Biochemist: This site on a DeoR family transcriptional regulator from Flavonifractor mixes exposed hydrophobic side chains with charged and polar ones. How does a minibinder cover the first kind without leaving the others short of partners?

The target is: MPPSERRSEILRLLCKRRHETAINLATEFGVSERTIRNDLVILSCYYPIQVTWGRYGGVAHLPEWFHLENRMLSPKQEILLQKLKTALDGEELQVMNSILAQFALYWEYR

The 93-residue starting binder is: SREEEIARLEAELEQAQENLYKEAEDFHPDYMAFIDVLMAAVDALKSGNEPQARAYLRQLVEMDKKLNRMRENILAAFDRLFQVEDELAAAQQ

Co-folded model of the target and the binder:
Amino acid sequence: MPPSERRSEILRLLCKRRHETAINLATEFGVSERTIRNDLVILSCYYPIQVTWGRYGGVAHLPEWFHLENRMLSPKQEILLQKLKTALDGEELQVMNSILAQFALYWEYR
Amino acid sequence: SREEEIARLEAELEQAQENLYKEAEDFHPDYMAFIDVLMAAVDALKSGNEPQARAYLRQLVEMDKKLNRMRENILAAFDRLFQVEDELAAAQQ
């Protein structure tokens, strides 16, 4: 399984389980604990995943309010940001584009 | 000697792992703070208060710069960890 696909599957599992150990994930994906720990670090850069390192190779936690299918931004929230975006330039526009890409991606189909 | 190099690399590995994990742990609260300010900006827009939303957006600009620097530090720590692991494996042959 390519690393990007494995990371997507780890995120999906955390959305269901809310907690998981690196040891258990390593067993499920047939990879080393090191590989899973690196995946969790990468995911934590872009999703609200908190990892506590230690026993079991680390424990990953995803807050209950986070859901992939709902995204961080609702359609109404995205519309408000898109309206504000029309008045932006420079760094404000760059940050707004980054926000929309990170938190409203699935709404681009709508 | 070879034994001294292996011991040095093992110490470097431990340090690289601890550094990577600390960088990732430090990132999380700043990432959550960014989300909180973003939600406050959205709430201001929902209330029709565009000046307040613009003030939050300016704050988000500075917070985003810090988060990007921290991401670069995490990726650099990851690259260092990978390099040390390769050197240790080579020394142990």
């Amino acid at each position: 399984m390519p690393p990007s696909e494995r990371r997507s599957e780890i995120l999906r599992l955390l959305c269901k389980r809310r907690h998981e150990t690196a040891i258990n994930l390593a067993t499920e994906f047939g990879v080393s604990e090191r590989t899973i720990r690196n995946d969790l670090v990468i995911l934590s850069c872009y999703y609200p995943i908190q990892v506590t390192w230690g026993r079991y190779g680390g424990v990953a936690h995803l807050p209950e309010w986070f859901h992939l299918e709902n995204r961080m931004l609702s359609p109404k929230q995205e519309i408000l940001l898109q309206k504000l975006k029309t008045a932006l330039d420079g760094e404000e526009l760059q940050v707004m584009n980054s926000i929309l890409a990170q938190f409203a991606l699935y709404w681009e189909y709508r | 000697s070879r034994e001294e190099e292996i011991a040095r690399l093992e110490a470097e590995l431990e340090q690289a792992q601890e550094n990577l994990y600390k960088e990732a742990e430090d990132f999380h609260p700043d990432y959550m703070a960014f989300i909180d300010v973003l939600m406050a900006a959205v709430d201001a827009l929902k209330s029709g208060n565009e000046p307040q939303a613009r003030a939050y957006l300016r704050q988000l600009v500075e917070m985003d710069k810090k988060l990007n620097r921290m991401r670069e530090n995490i990726l650099a720590a990851f690259d260092r960890l990978f390099q040390v692991e390769d050197e240790l494996a080579a020394a142990q042959q």

Structural biologist: We can compare replacements, each made on the best design so far and judged against it. Every structure and outcome here comes from prediction, and none is measured.

Biochemist: Will I35V let the binder engage the target more strongly?

Structural biologist: Yes, more strongly, by prediction. In the binder's first helix, isoleucine touches target M72 and F103. Valine keeps F103 and trades M72 for target R71, so the shorter side chain may let the helix settle better. I35V is carried forward.

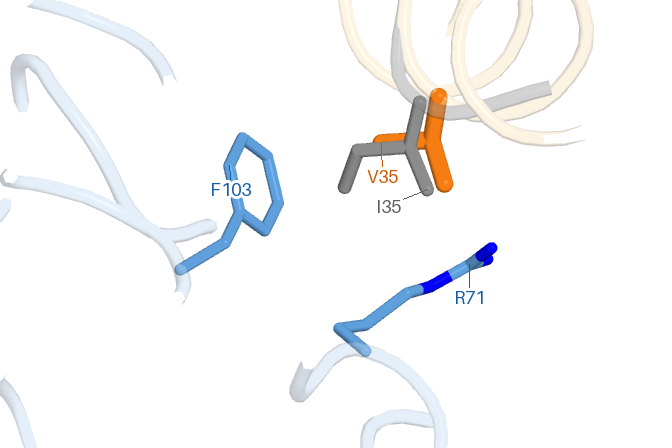
I35V by target R71 and F103, with the old binder laid onto the new pose, the old side chain gray, the new orange and target residues blue. Throughout, dashed lines are the polar contacts of just the one model drawn; the discussion ignores those that don't recur across predictions.

Biochemist: Give a verdict on F78A: tighter, looser, or the same?

Structural biologist: The same, as modelled, so it is not kept. This second-helix ring lies against target R37, V41 and W53, whereas alanine only grazes N38. The ring seems dispensable, perhaps because binder L20 picks up V41.

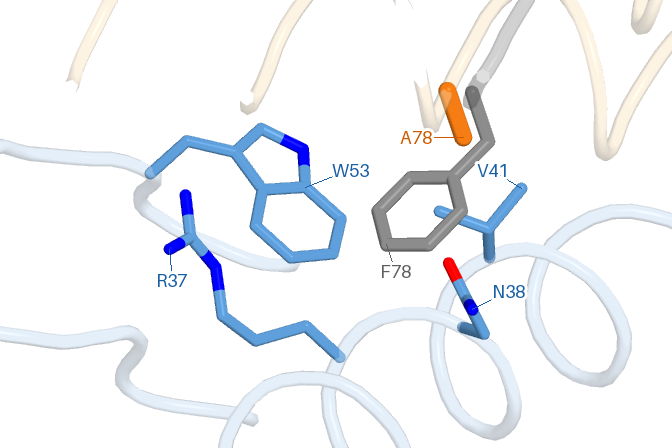
F78A with target R37, N38, V41 and W53.

Biochemist: Does L38P/R58T leave the target bound more firmly?

Structural biologist: No, far less firmly, the prediction says. Binder L38 rests on target I99 and F103, while binder R58 just brushes target E92. The variant has no reliable pose. Proline probably disrupts the first helix, though the two effects are not separated.

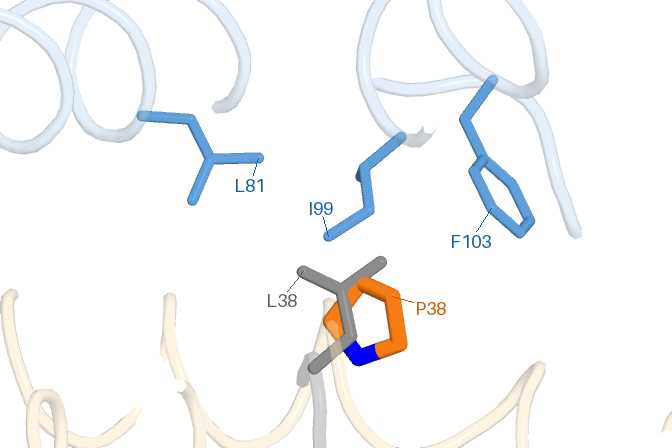
L38P with target L81, I99 and F103.

Biochemist: Rate Q17Y/H28Q for its effect on binding.

Structural biologist: Predicted to be harmful. In the first helix, Q17 hydrogen-bonds to the backbone of target W53, while H28 touches target P48 and hydrogen-bonds to Q50. The new tyrosine finds no steady partner, and the new glutamine scarcely reaches target S44. Either loss could be responsible.

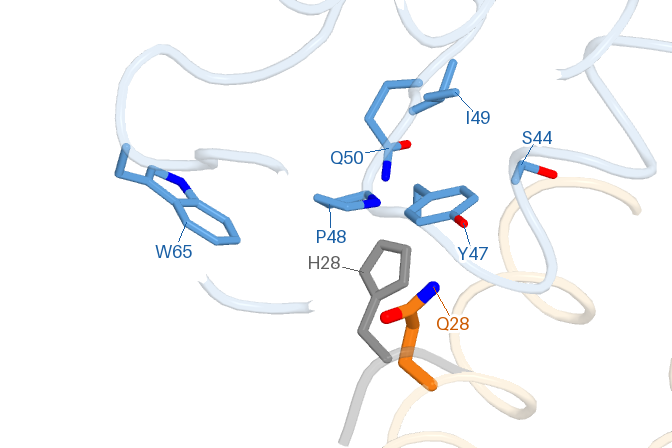
H28Q with target S44, P48, Q50 and their neighbours.

Biochemist: Does L45F/L57I make this a weaker binder?

Structural biologist: Yes, weaker in the model. Binder 45 keeps target L80 and L84 but exchanges L81 for K83. Binder 57, in the second helix, keeps target L88, E92 and M96 and adds L84. This pair alone cannot assign the blame.

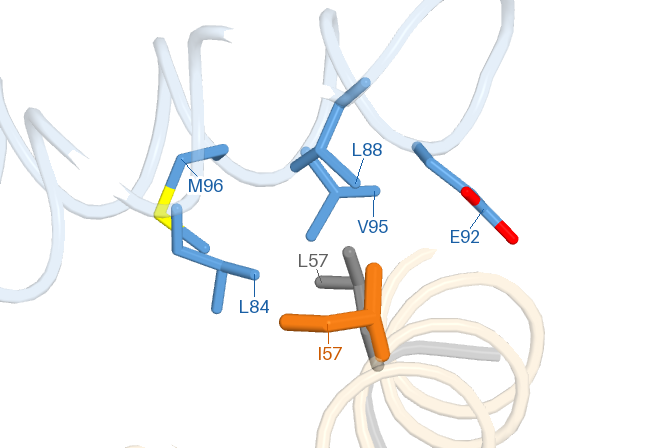
L57I with target L84, L88, E92, V95 and M96.

Biochemist: Is binding worse or better with L45F alone?

Structural biologist: Worse, as computed. This first-helix position again leaves target L81 for K83, and binder E50 loses target L84. The ring probably fits this leucine cluster less well than leucine does.

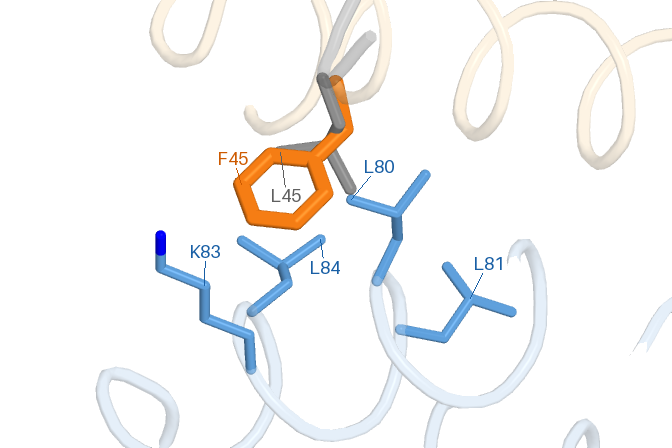
L45F with target L80, L81, K83 and L84.

Biochemist: Will L20Y let the binder engage more strongly?

Structural biologist: Yes, stronger binding is predicted. Both side chains meet target W53 from the first helix, so the gain may be indirect. Binder Y21 now touches target T52 and hydrogen-bonds to the W53 backbone, and binder Y31 settles against target Y46. L20Y joins I35V.

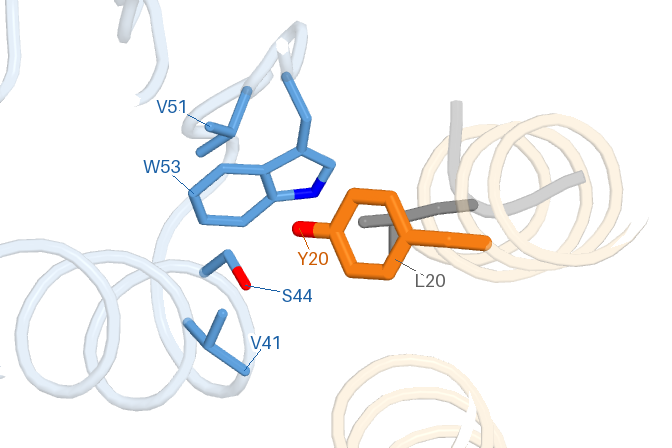
L20Y with target V41, S44, V51 and W53.

Biochemist: Your verdict on D64E: tighter, looser, or the same?

Structural biologist: The same, by prediction. Both acids touch target V95 from the second helix. The longer glutamate adds a hydrogen bond to target S98, which may be worth little in competition with water. The binder keeps D64.

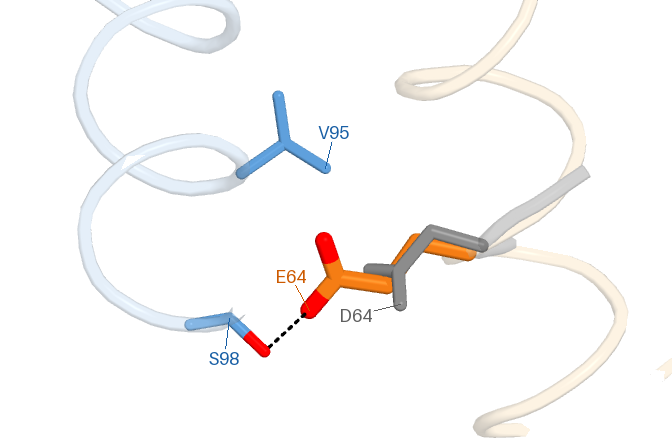
D64E with target V95 and S98.

Biochemist: I'm curious whether D36L/F78K holds the target more firmly than the best design so far.

Structural biologist: Yes, more firmly, as modelled. Lysine gives up the ring's contacts with target R37 and W53, keeps V41 and hydrogen-bonds to N38. Its hydrocarbon stem and charged tip plausibly suit that mixed surface. Binder D36 only skims target R71, and leucine there has no steady contact. Neither replacement earns the credit alone, and both are carried forward.

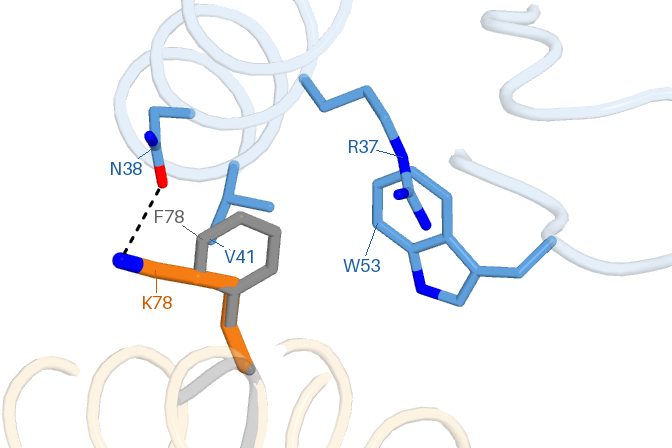
F78K with target R37, N38, V41 and W53.

Biochemist: How do you rate H28L/V42I?

Structural biologist: Most likely neutral, going by the prediction. Leucine keeps the histidine's contact with target P48 and adds W65. Isoleucine meets target Q77 and L81 just as valine does, while binder L45 loses L81. Gain and loss may cancel along the first helix, and neither replacement is kept.

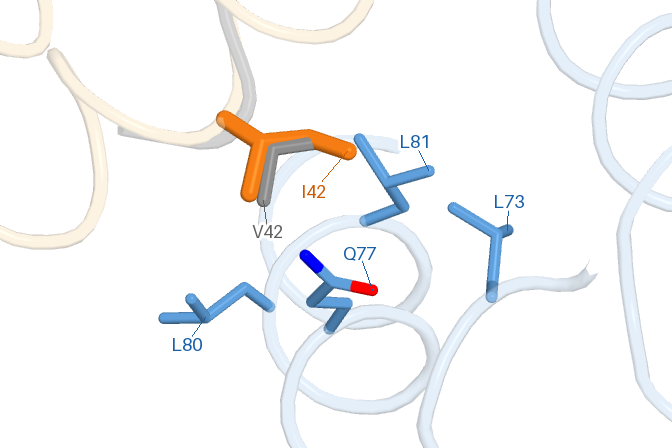
V42I with target L73, Q77, L80 and L81.

Biochemist: I wonder whether L38Q makes this a weaker binder.

Structural biologist: Yes, it is expected to be weaker. Glutamine keeps target I99 and hydrogen-bonds to target R71, but loses the leucine's contact with F103. Nearby, binder F34 loses target I99 and binder V35 loses target F103. A polar amide appears ill suited to this oily patch.

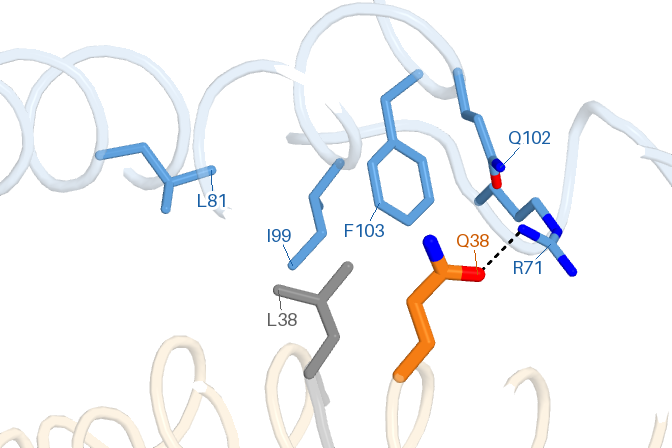
L38Q with target R71, I99, F103 and their neighbours.

Biochemist: Is binding worse or better with Y21F/D86I?

Structural biologist: Far worse, in the prediction. Without its hydroxyl, binder 21 leaves target T52 for R37 and V41, though it still touches W53 and has a backbone hydrogen bond with it. Late in the second helix, D86 forms a salt bridge with target R34, whereas isoleucine has no lasting contact. Either replacement could contribute.

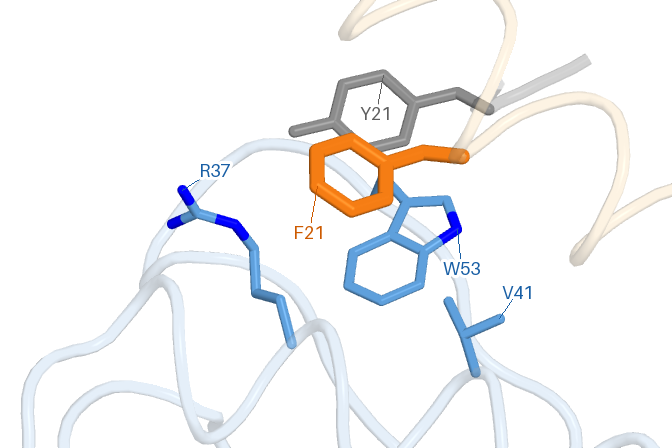
Y21F by target R37, V41 and W53, with the old binder laid onto the new pose.

Biochemist: Will F82W let the binder engage more strongly?

Structural biologist: No, about as strongly, as computed. Either ring lies against target R34, R37 and W53 from the second helix. Tryptophan adds a hydrogen bond to target N38 without evident benefit, so the binder keeps F82.

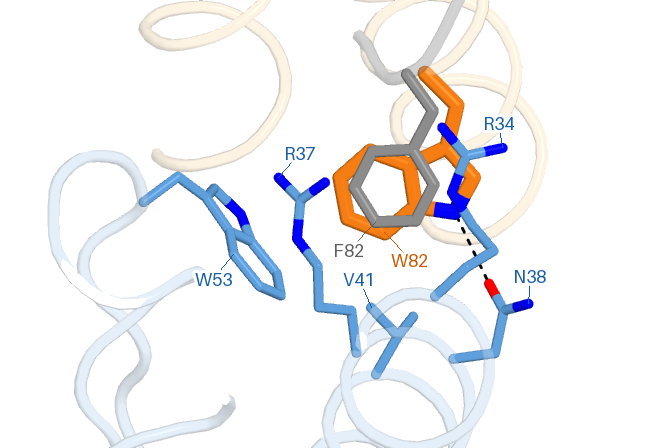
F82W with target R34, R37, N38, V41 and W53.

Biochemist: And D86Q: tighter, looser, or the same?

Structural biologist: Much looser, by prediction. Glutamine is polar but uncharged, and the salt bridge to target R34 disappears with no steady contact in its place. Binder Y20 also loses target V41 and W53, and binder Y21 loses target T52. The charge pair may anchor this whole end of the interface.

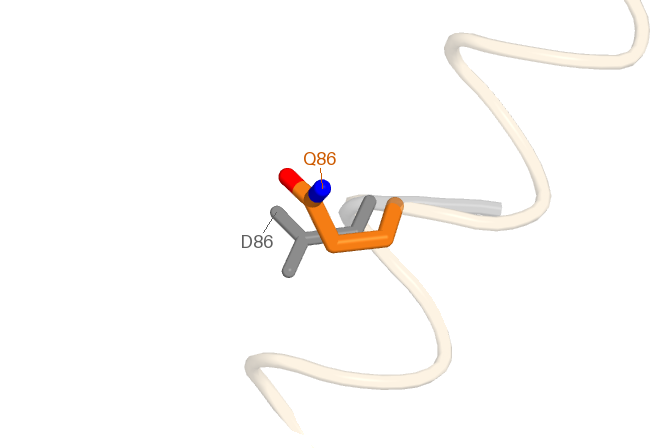
D86Q, with the old binder laid onto the new pose and no target residue close enough to draw.

Biochemist: Does K78I leave the target bound more firmly?

Structural biologist: No, less firmly, in the model. Isoleucine keeps target V41 and adds W53, but cannot make the lysine's hydrogen bond to N38. Since phenylalanine and alanine fare alike here, a polar tip seems to matter more than hydrophobic bulk.

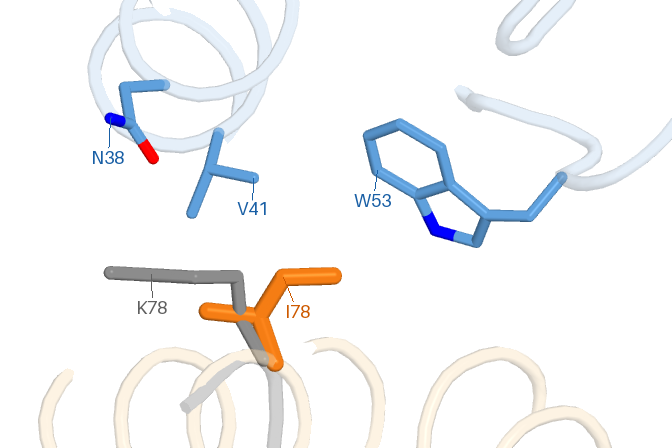
K78I with target N38, V41 and W53.

Biochemist: Rate Y31V as a change to binding.

Structural biologist: Very harmful, the prediction suggests. This first-helix tyrosine lies against target Y46 and hydrogen-bonds to both its backbone and target Q102. Valine hardly reaches target Y46 and R71, and makes neither bond. Both reach and polarity are probably missed.

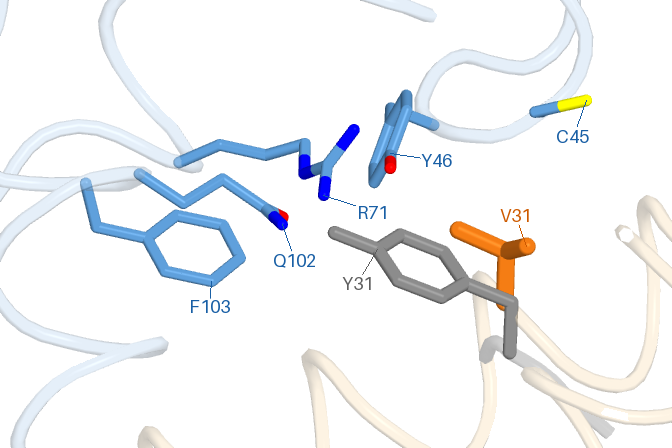
Y31V with target C45, Y46, R71, Q102 and F103.

Biochemist: Which design comes out best overall?

Structural biologist: The one carrying L20Y/I35V/D36L/F78K, which has a confidently modelled interface and is predicted to bind far better than the start. Its sequence is: SREEEIARLEAELEQAQENYYKEAEDFHPDYMAFVLVLMAAVDALKSGNEPQARAYLRQLVEMDKKLNRMRENILAAKDRLFQVEDELAAAQQ

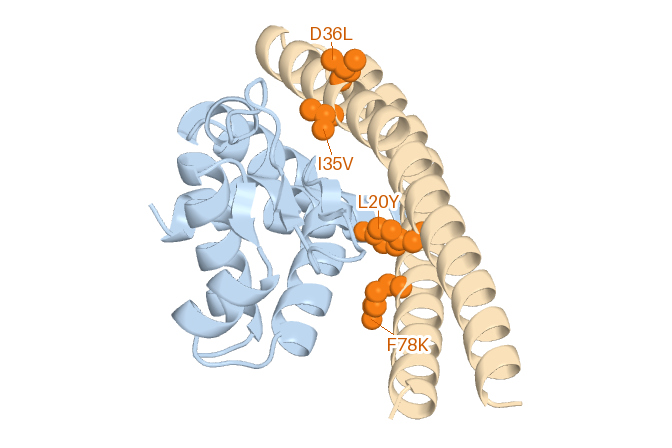
The whole final complex, with the target pale blue, the binder pale orange and side chains that differ from the start as orange spheres.

Biochemist: So what does this target want from a binder?

Structural biologist: The predictions favor hydrophobic packing pinned by a few well-placed polar groups. Most clearly, they favor binder D86 for its charge opposite target R34, and binder Y31 for reaching target Y46 and Q102. They also prefer lysine at binder 78, beside target N38 and V41, and tyrosine at binder 20, which joins binder Y21 against target W53. On the target's hydrophobic helices, modest aliphatic side chains do well: binder V35 and L38 at the patch formed by target I99 and F103, and binder L45 among target L80, L81 and L84.

They argue against removing the charge at binder 86, shrinking 31 to valine, putting an aromatic ring at 45, or placing an amide, and probably proline, at 38. Extra hydrogen bonds from binder 64 or 82 bring no predicted gain, so an added contact is not enough to make a better design.